# Mutations in a nanobody designed against a DUF1828 protein

The target is a DUF1828 domain-containing protein from Enterococcaceae.

Target sequence: MTQEELDVLKHHLSEDKTFIQDGYYRLRKLDETTYEFAFLVADACGATSVHPQITIEKQGDTWQAVKLLDFVSTPVETLVYSDDTSQTLTNRLEQLYQQCMKAINQ

Starting nanobody, numbered sequentially: EVQLVESGGGLVQPGGSLTLSCAASGFTYDIDLMAWYRQAPGKKRELVAGIIDDGITNYADSVKGRFTISRDNAKNSVYLQMNSLRAEDTAVYYCAAMERGYPRPRGTGLYWGQGTLVTVSS

Backbone model:
Amino acid sequence: MTQEELDVLKHHLSEDKTFIQDGYYRLRKLDETTYEFAFLVADACGATSVHPQITIEKQGDTWQAVKLLDFVSTPVETLVYSDDTSQTLTNRLEQLYQQCMKAINQ
Amino acid sequence: EVQLVESGGGLVQPGGSLTLSCAASGFTYDIDLMAWYRQAPGKKRELVAGIIDDGITNYADSVKGRFTISRDNAKNSVYLQMNSLRAEDTAVYYCAAMERGYPRPRGTGLYWGQGTLVTVSS
């Protein structure tokens, strides 16, 4: 994820979940080098769950996905960065970003 | 130093109940996920139930309707109420936790307790 893409997310999202088109989106700043980007879905009672929540860490001029939690999937998905998982995390982050941009532009 | 300490395991008859407890300490950041896993002899460790800091829960299909996970954020503790216990629930039960933010520890990103044995036998 580029700094420009993160800046777009920061413009549209907040640390409180915001409903946009198809569900809730949230962007939390954990520190100067770490953000948490999430899509949340509601159940019939209005409680929300992460689907997914992705932690991103600054890597030079870009932001890298380093952790994923998906509490809607069966089984629950937990994924942390390694050489074997880096491409999967990158792809999942791109998917979430594009989903969010599609929702915003509707 | 991060520690997870399980308690409440024991021997119980089929149809009985137990409550497992796990106390967490030494975390630098907020705990995002707290979970119970179990491992029977000769089997892989499997997720039983998980709860995130928002209070949202997830259960393995084999325990839905019988087990309830709950969390006390003030005590950094997680509980597993196990009802209608069956022989196949016999396992060592492990508390696990994922810290929010940077993945710690390396590998799975989960800290583990020592485990507590639950035996269900007639």

All structures and binding effects described here, however plausible, are computed rather than measured.

## Round 1: Ile52Leu/Pro105Gly

Variant Ile52Leu/Pro105Gly has higher predicted affinity than the starting design and becomes the template for further mutation. In CDR2, leucine rests against target Phe71 as isoleucine did, while CDR3 position 105 has no steady contact before or after. The pose shifts, and binder Arg104 gains a salt bridge to target Glu57. Glycine may let the loop resettle, but neither mutation can be credited alone.

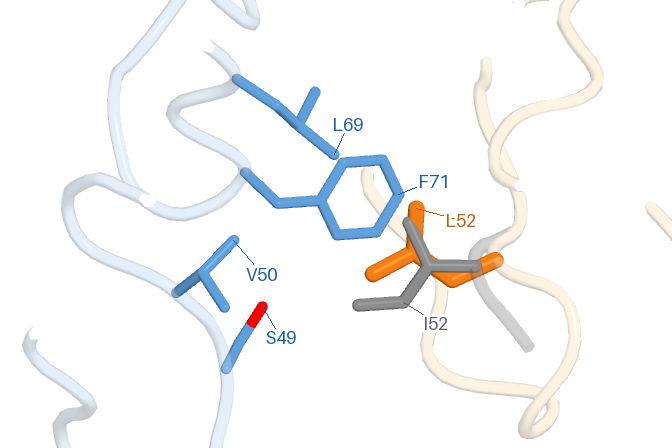
Ile52Leu near target Leu69 and Phe71, with the old side chain gray, the new one orange and target residues blue. Here and below, any dashes link polar atoms that lie close in one sampled model; the text counts only contacts that most of the models share.

## Round 2: Thr108Asn

When Thr108Asn is modeled, the complex is stabilized, and the mutation is kept. This CDR3 residue moves its contact from target Val80 to Thr78, whose more polar side chain may suit an amide.

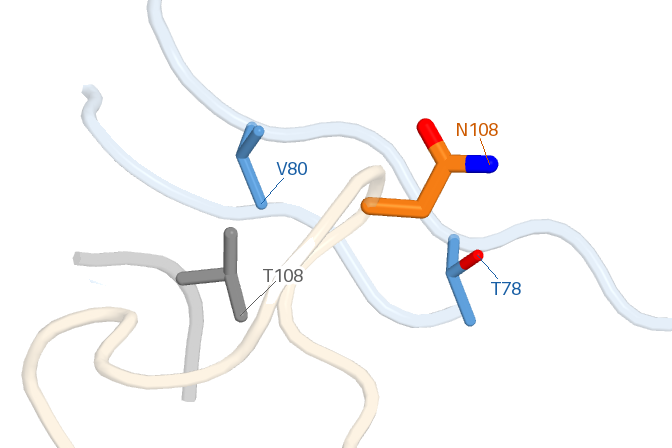
Thr108Asn near target Thr78 and Val80, with the old binder laid onto the new pose.

## Round 3: Glu99Gln/Gly105Ser/Asn108Asp

Glu99Gln/Gly105Ser/Asn108Asp is predicted to impair binding severely and is discarded. Binder Asp108 forms a backbone hydrogen bond with target Thr78, and Ser105 finds no steady partner. Binder residues 99 and 101 both lose their backbone hydrogen bonds to target Lys67, which may loosen CDR3 despite new salt bridges elsewhere.

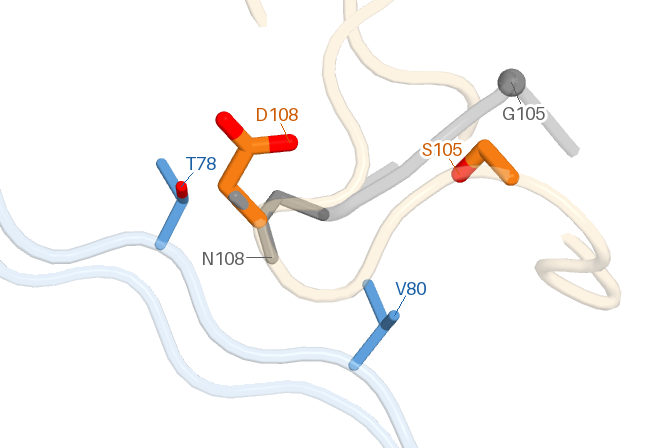
Asn108Asp and Gly105Ser, shown with target Thr78 and Val80.

## Round 4: Ile51Leu/Arg100Tyr/Asn108Ser

Variant Ile51Leu/Arg100Tyr/Asn108Ser has much lower predicted affinity, so the template stands. No reliable pose emerges. Tyrosine cannot reproduce the salt bridge from binder Arg100 to target Glu36, a plausible cost, although the other mutations may contribute.

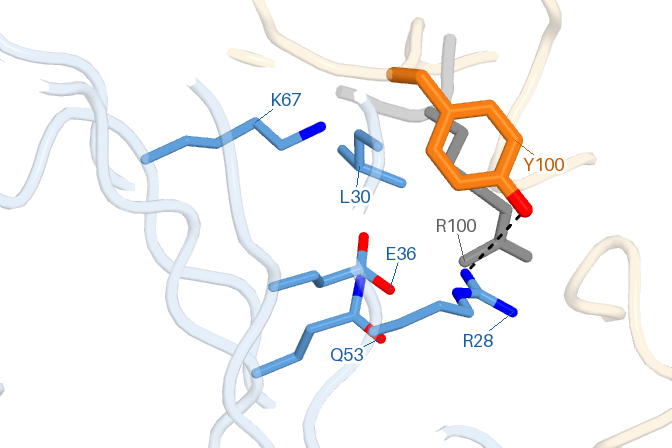
Arg100Tyr with target Arg28, Leu30 and Glu36.

## Round 5: Leu33Tyr/Gly109Pro

When Leu33Tyr/Gly109Pro is modeled, the complex is strongly destabilized, and the pair is dropped. Tyr33 in CDR1 still meets target Phe71, and Pro109 in CDR3 sits more fully against target Val80, but binder Asp32 loses its hydrogen bond to target Gln53. These changes hardly explain so large a penalty; crowding or backbone strain is possible.

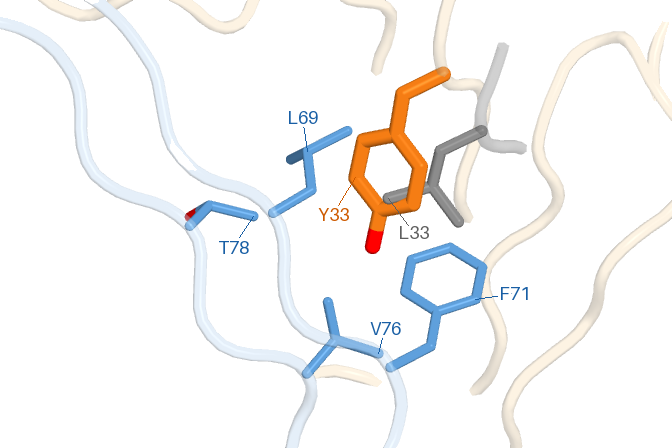
Leu33Tyr with target Leu69, Phe71 and Val76.

## Round 6: Asp32Leu/Pro103Asp

Asp32Leu/Pro103Asp is expected to improve binding and enters the template. In CDR1, Asp32 hydrogen-bonds to target Gln53 but lies near the like-charged Glu36; leucine instead meets target Leu69. Binder position 103 gives up its contacts with target Lys67 and Val80. Exchanging repulsion for hydrophobic packing plausibly helps, though the two effects are not separated.

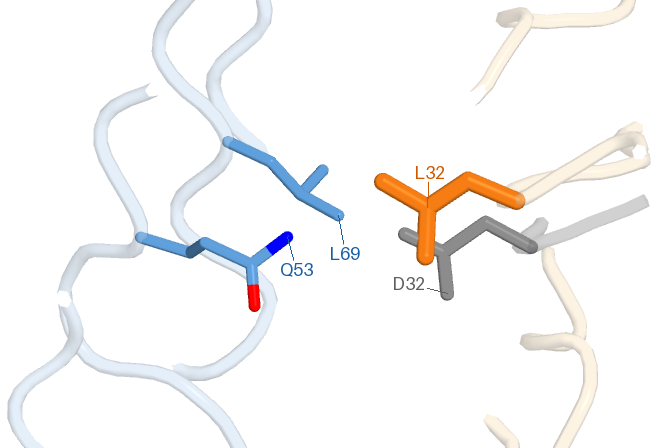
Asp32Leu with target Gln53 and Leu69.

## Round 7: Gly50Arg/Ile51Trp

Variant Gly50Arg/Ile51Trp has far lower computed affinity than the template and is rejected. Both original CDR2 residues only graze target Phe71. Much larger side chains may not fit here, but the variant cannot be placed with confidence, so the cause is uncertain.

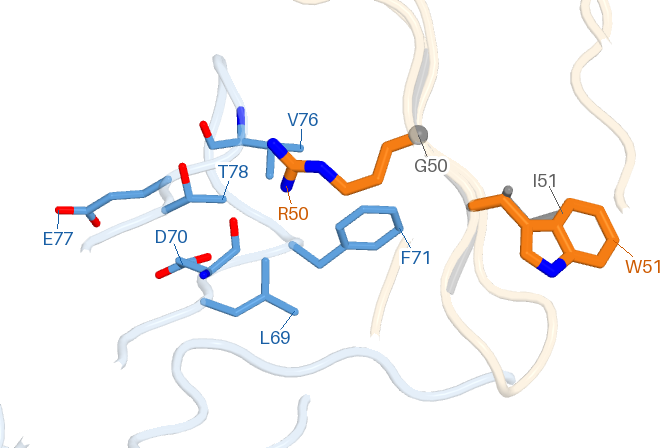
Gly50Arg/Ile51Trp laid onto the earlier pose, with target Leu69, Phe71 and Val76.

## Round 8: Met98His/Asn108Gly

Modeling Met98His/Asn108Gly greatly destabilizes the complex, leaving the template unchanged. Both new CDR3 residues hydrogen-bond to target Lys67, glycine through its backbone, but histidine lacks methionine's contact with target Thr78. The added bonds may be poor compensation for a flexible, nonpolar side chain.

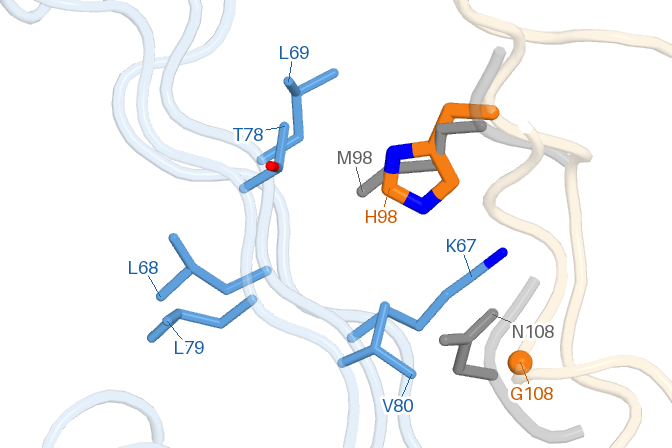
Met98His/Asn108Gly with target Lys67, Thr78 and Val80.

## Round 9: Asn58Phe/Tyr102Ile

Asn58Phe/Tyr102Ile is predicted to weaken binding and is not kept. In CDR2, Phe58 preserves packing against target Phe71 and Val76 but cannot donate asparagine's hydrogen bond to the Phe71 backbone. In CDR3, the smaller Ile102 still reaches target Glu57 but no longer Val66 or Lys67. Either loss could matter.

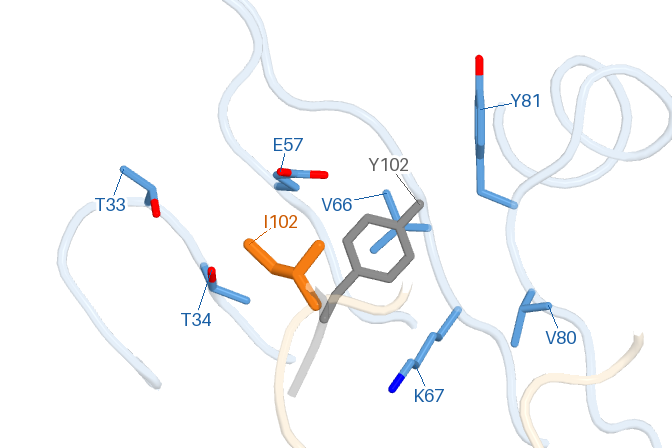
Tyr102Ile with target Glu57, Val66 and Lys67.

## Round 10: Tyr102Phe/Arg104Thr

Variant Tyr102Phe/Arg104Thr has lower predicted affinity and is set aside. Binder Phe102 retains tyrosine's contacts except target Lys67. Binder Thr104 touches target Tyr81, but arginine's salt bridge to target Glu57 and hydrogen bond to Gln64 disappear, which may be the greater cost.

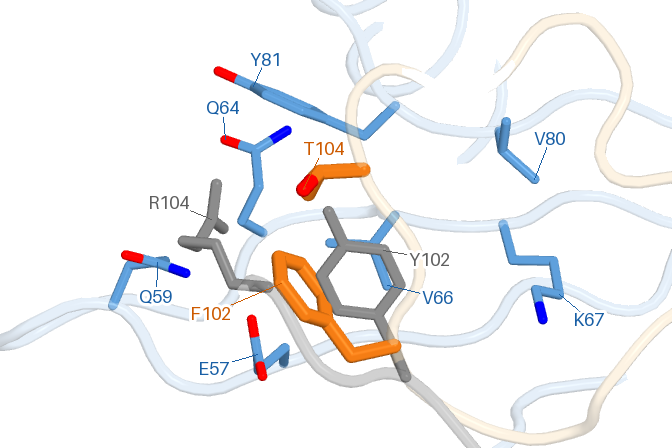
Tyr102Phe/Arg104Thr with target Glu57, Gln64, Val66 and Tyr81.

## Round 11: Leu52Ile/Arg100Gln/Leu110Ser

When Leu52Ile/Arg100Gln/Leu110Ser is modeled, the complex is far less stable, and the template is retained. The restored Ile52 still contacts target Phe71. Binder Gln100 offers target Glu36 a hydrogen bond in place of a salt bridge, and Ser110 scarcely reaches target Val80, against which leucine rests. Electrostatic and hydrophobic losses may add up.

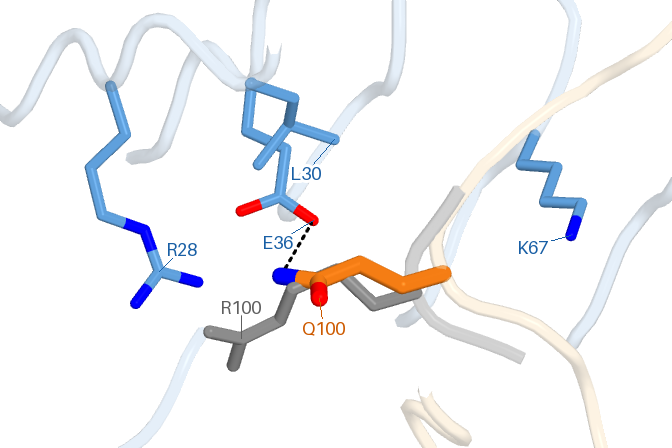
Arg100Gln with target Arg28, Leu30 and Glu36.

## Round 12: Ile51Met/Leu52Tyr

Ile51Met/Leu52Tyr is expected to impair binding greatly and is discarded. Binder Leu52 lies against target Phe71, where a tyrosine ring may be too bulky. Without a dependable pose, neither this idea nor the role of Met51 can be checked.

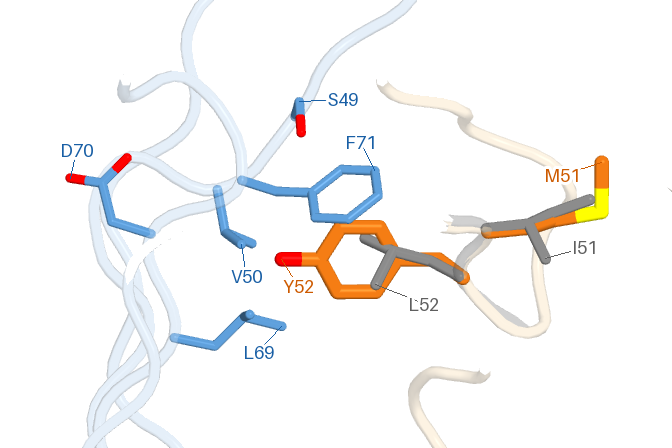
Ile51Met/Leu52Tyr laid onto the earlier pose, with target Val50, Leu69 and Phe71.

## Round 13: Arg100Ser/Asp103Val

Variant Arg100Ser/Asp103Val has lower computed affinity and is not adopted. Binder position 103 lacks a steady contact either way. Serine appears too short to replace arginine's packing against target Leu30 and has no charge to pair with Glu36, making it the likelier cause.

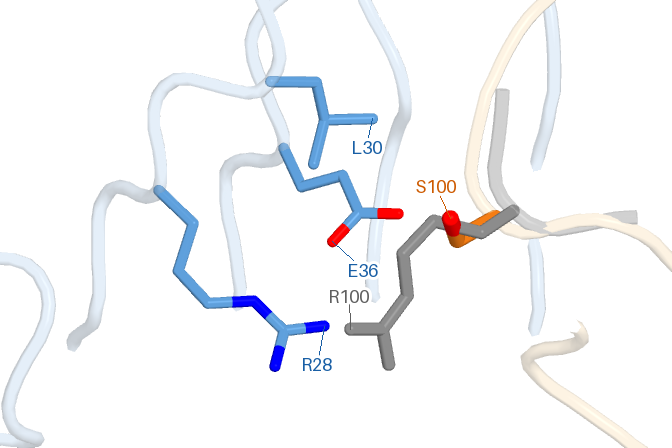
Arg100Ser with target Arg28, Leu30 and Glu36.

## Round 14: Ile51Val/Leu52Gln/Thr57Leu

With Ile51Val/Leu52Gln/Thr57Leu, the modeled complex is strongly destabilized, so the template stays. Binder positions 51 and 57 still only brush target Phe71, while Gln52 contacts both Phe71 and Leu69. Placing a polar amide against these hydrophobic target residues may be costly, even though it adds a contact.

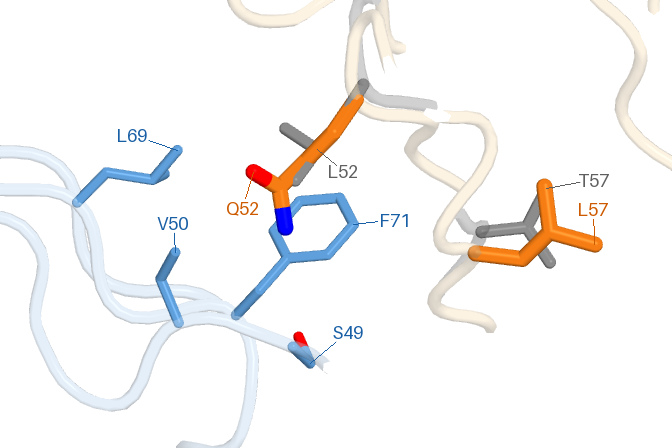
Leu52Gln and Thr57Leu with target Leu69 and Phe71.

## Round 15: Tyr102Met

Tyr102Met is predicted to impair binding and is dropped. Methionine keeps target Glu57 and Val66 as neighbors and exchanges Lys67 for Tyr81, while binder Arg100, Arg104 and Asn108 each lose some contact. This isolated mutation suggests that the rigid tyrosine ring helps organize CDR3.

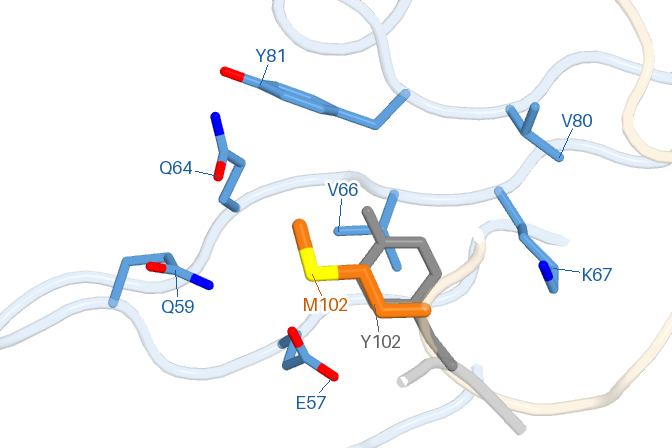
Tyr102Met with target Glu57, Val66, Lys67 and Tyr81.

## Round 16: Asp30Ser/Asn58Lys/Asp103Val

Variant Asp30Ser/Asn58Lys/Asp103Val has higher predicted affinity and becomes the template. Binder Lys58 keeps asparagine's contacts and adds hydrogen bonds to target Thr74 and the backbone of Val72 and Ser73. Its long side chain and terminal amine seem well suited to this loop's oxygen atoms. Binder positions 30 and 103 still lack steady contacts but may contribute indirectly. Elsewhere, binder Tyr29 engages target Leu30 and Asp31, and binder Asp53 pairs with target Arg28.

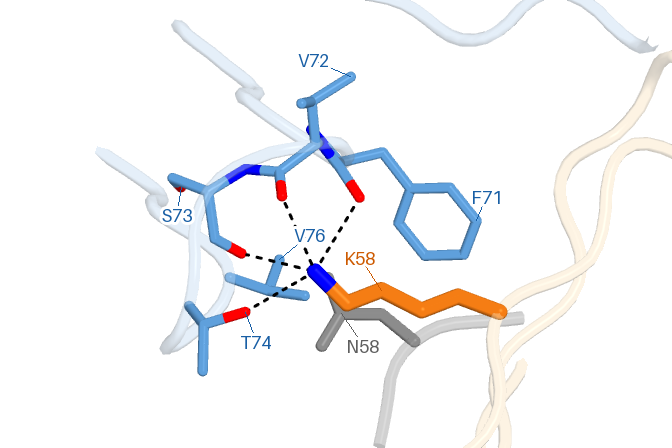
Asn58Lys with target Phe71, Val72, Ser73 and Thr74.

## Round 17: Tyr102Asn/Arg104Glu

When Tyr102Asn/Arg104Glu is modeled, the complex is destabilized, and the pair is rejected. Binder Asn102 gains a hydrogen bond to target Glu57 but loses contact with Tyr81. Reversing the charge at binder position 104 removes the salt bridge to Glu57, a loss the new bond may not offset.

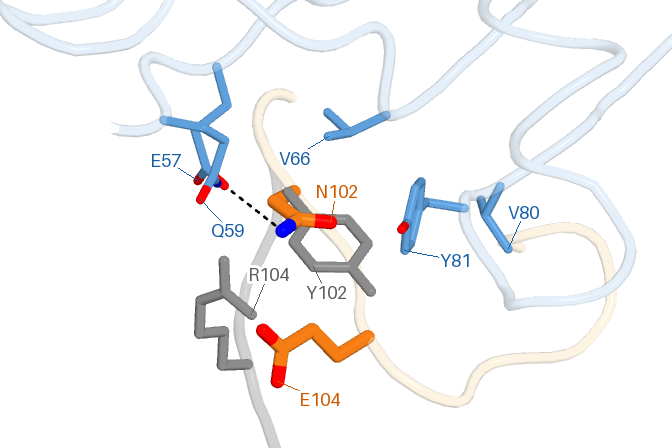
Tyr102Asn/Arg104Glu with target Glu57, Val66 and Tyr81.

## Round 18: Thr57Trp/Arg100Met

Thr57Trp/Arg100Met is expected to weaken binding and is not carried forward. Despite its size, binder Trp57 only skims target Phe71, as threonine did. Binder Met100 loses the salt bridge to target Glu36 and most of the contact with Leu30, again suggesting that this site prefers arginine.

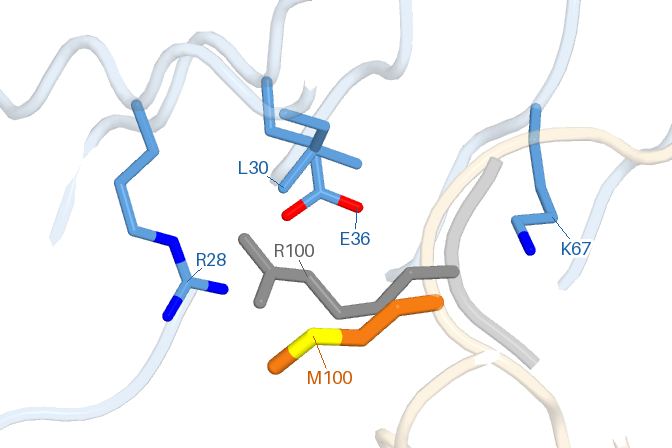
Arg100Met with target Arg28, Leu30 and Glu36.

## The resulting design

The best design, from round 16, carries Asp30Ser/Asp32Leu/Ile52Leu/Asn58Lys/Pro103Val/Pro105Gly/Thr108Asn. It is predicted to bind far better than the starting nanobody, with a confidently modeled interface.

Final sequence: EVQLVESGGGLVQPGGSLTLSCAASGFTYSILLMAWYRQAPGKKRELVAGILDDGITKYADSVKGRFTISRDNAKNSVYLQMNSLRAEDTAVYYCAAMERGYVRGRGNGLYWGQGTLVTVSS

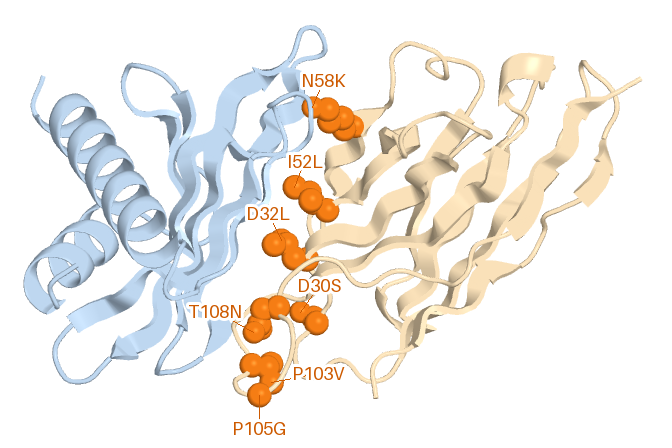
The final complex, with the target pale blue, the binder pale orange and side chains that differ from the start as orange spheres.

## What the target asks of a binder

The predictions favor aliphatic side chains around target Leu69 and Phe71, supplied by binder Leu32, Leu33, Leu52, Ile56 and Met98. Beside this patch, they favor a long hydrogen-bond donor, Lys58, facing the target loop from Phe71 to Thr74.

Complementary charges complete the interface: binder Arg100 and Arg104 pair with target Glu36 and Glu57, and binder Asp53 and Asp54 with target Arg28 and Arg26. The CDR3 backbone holds target Lys67 through positions 99, 101 and 108. Single mutations support asparagine at binder position 108 and tyrosine at 102; the other preferences are inferred from contacts and combined mutations.

The predictions argue against replacing either arginine, disturbing the backbone bonds to target Lys67, adding bulk at binder positions 50 to 52, or placing acidic or polar side chains at binder positions 32 and 52.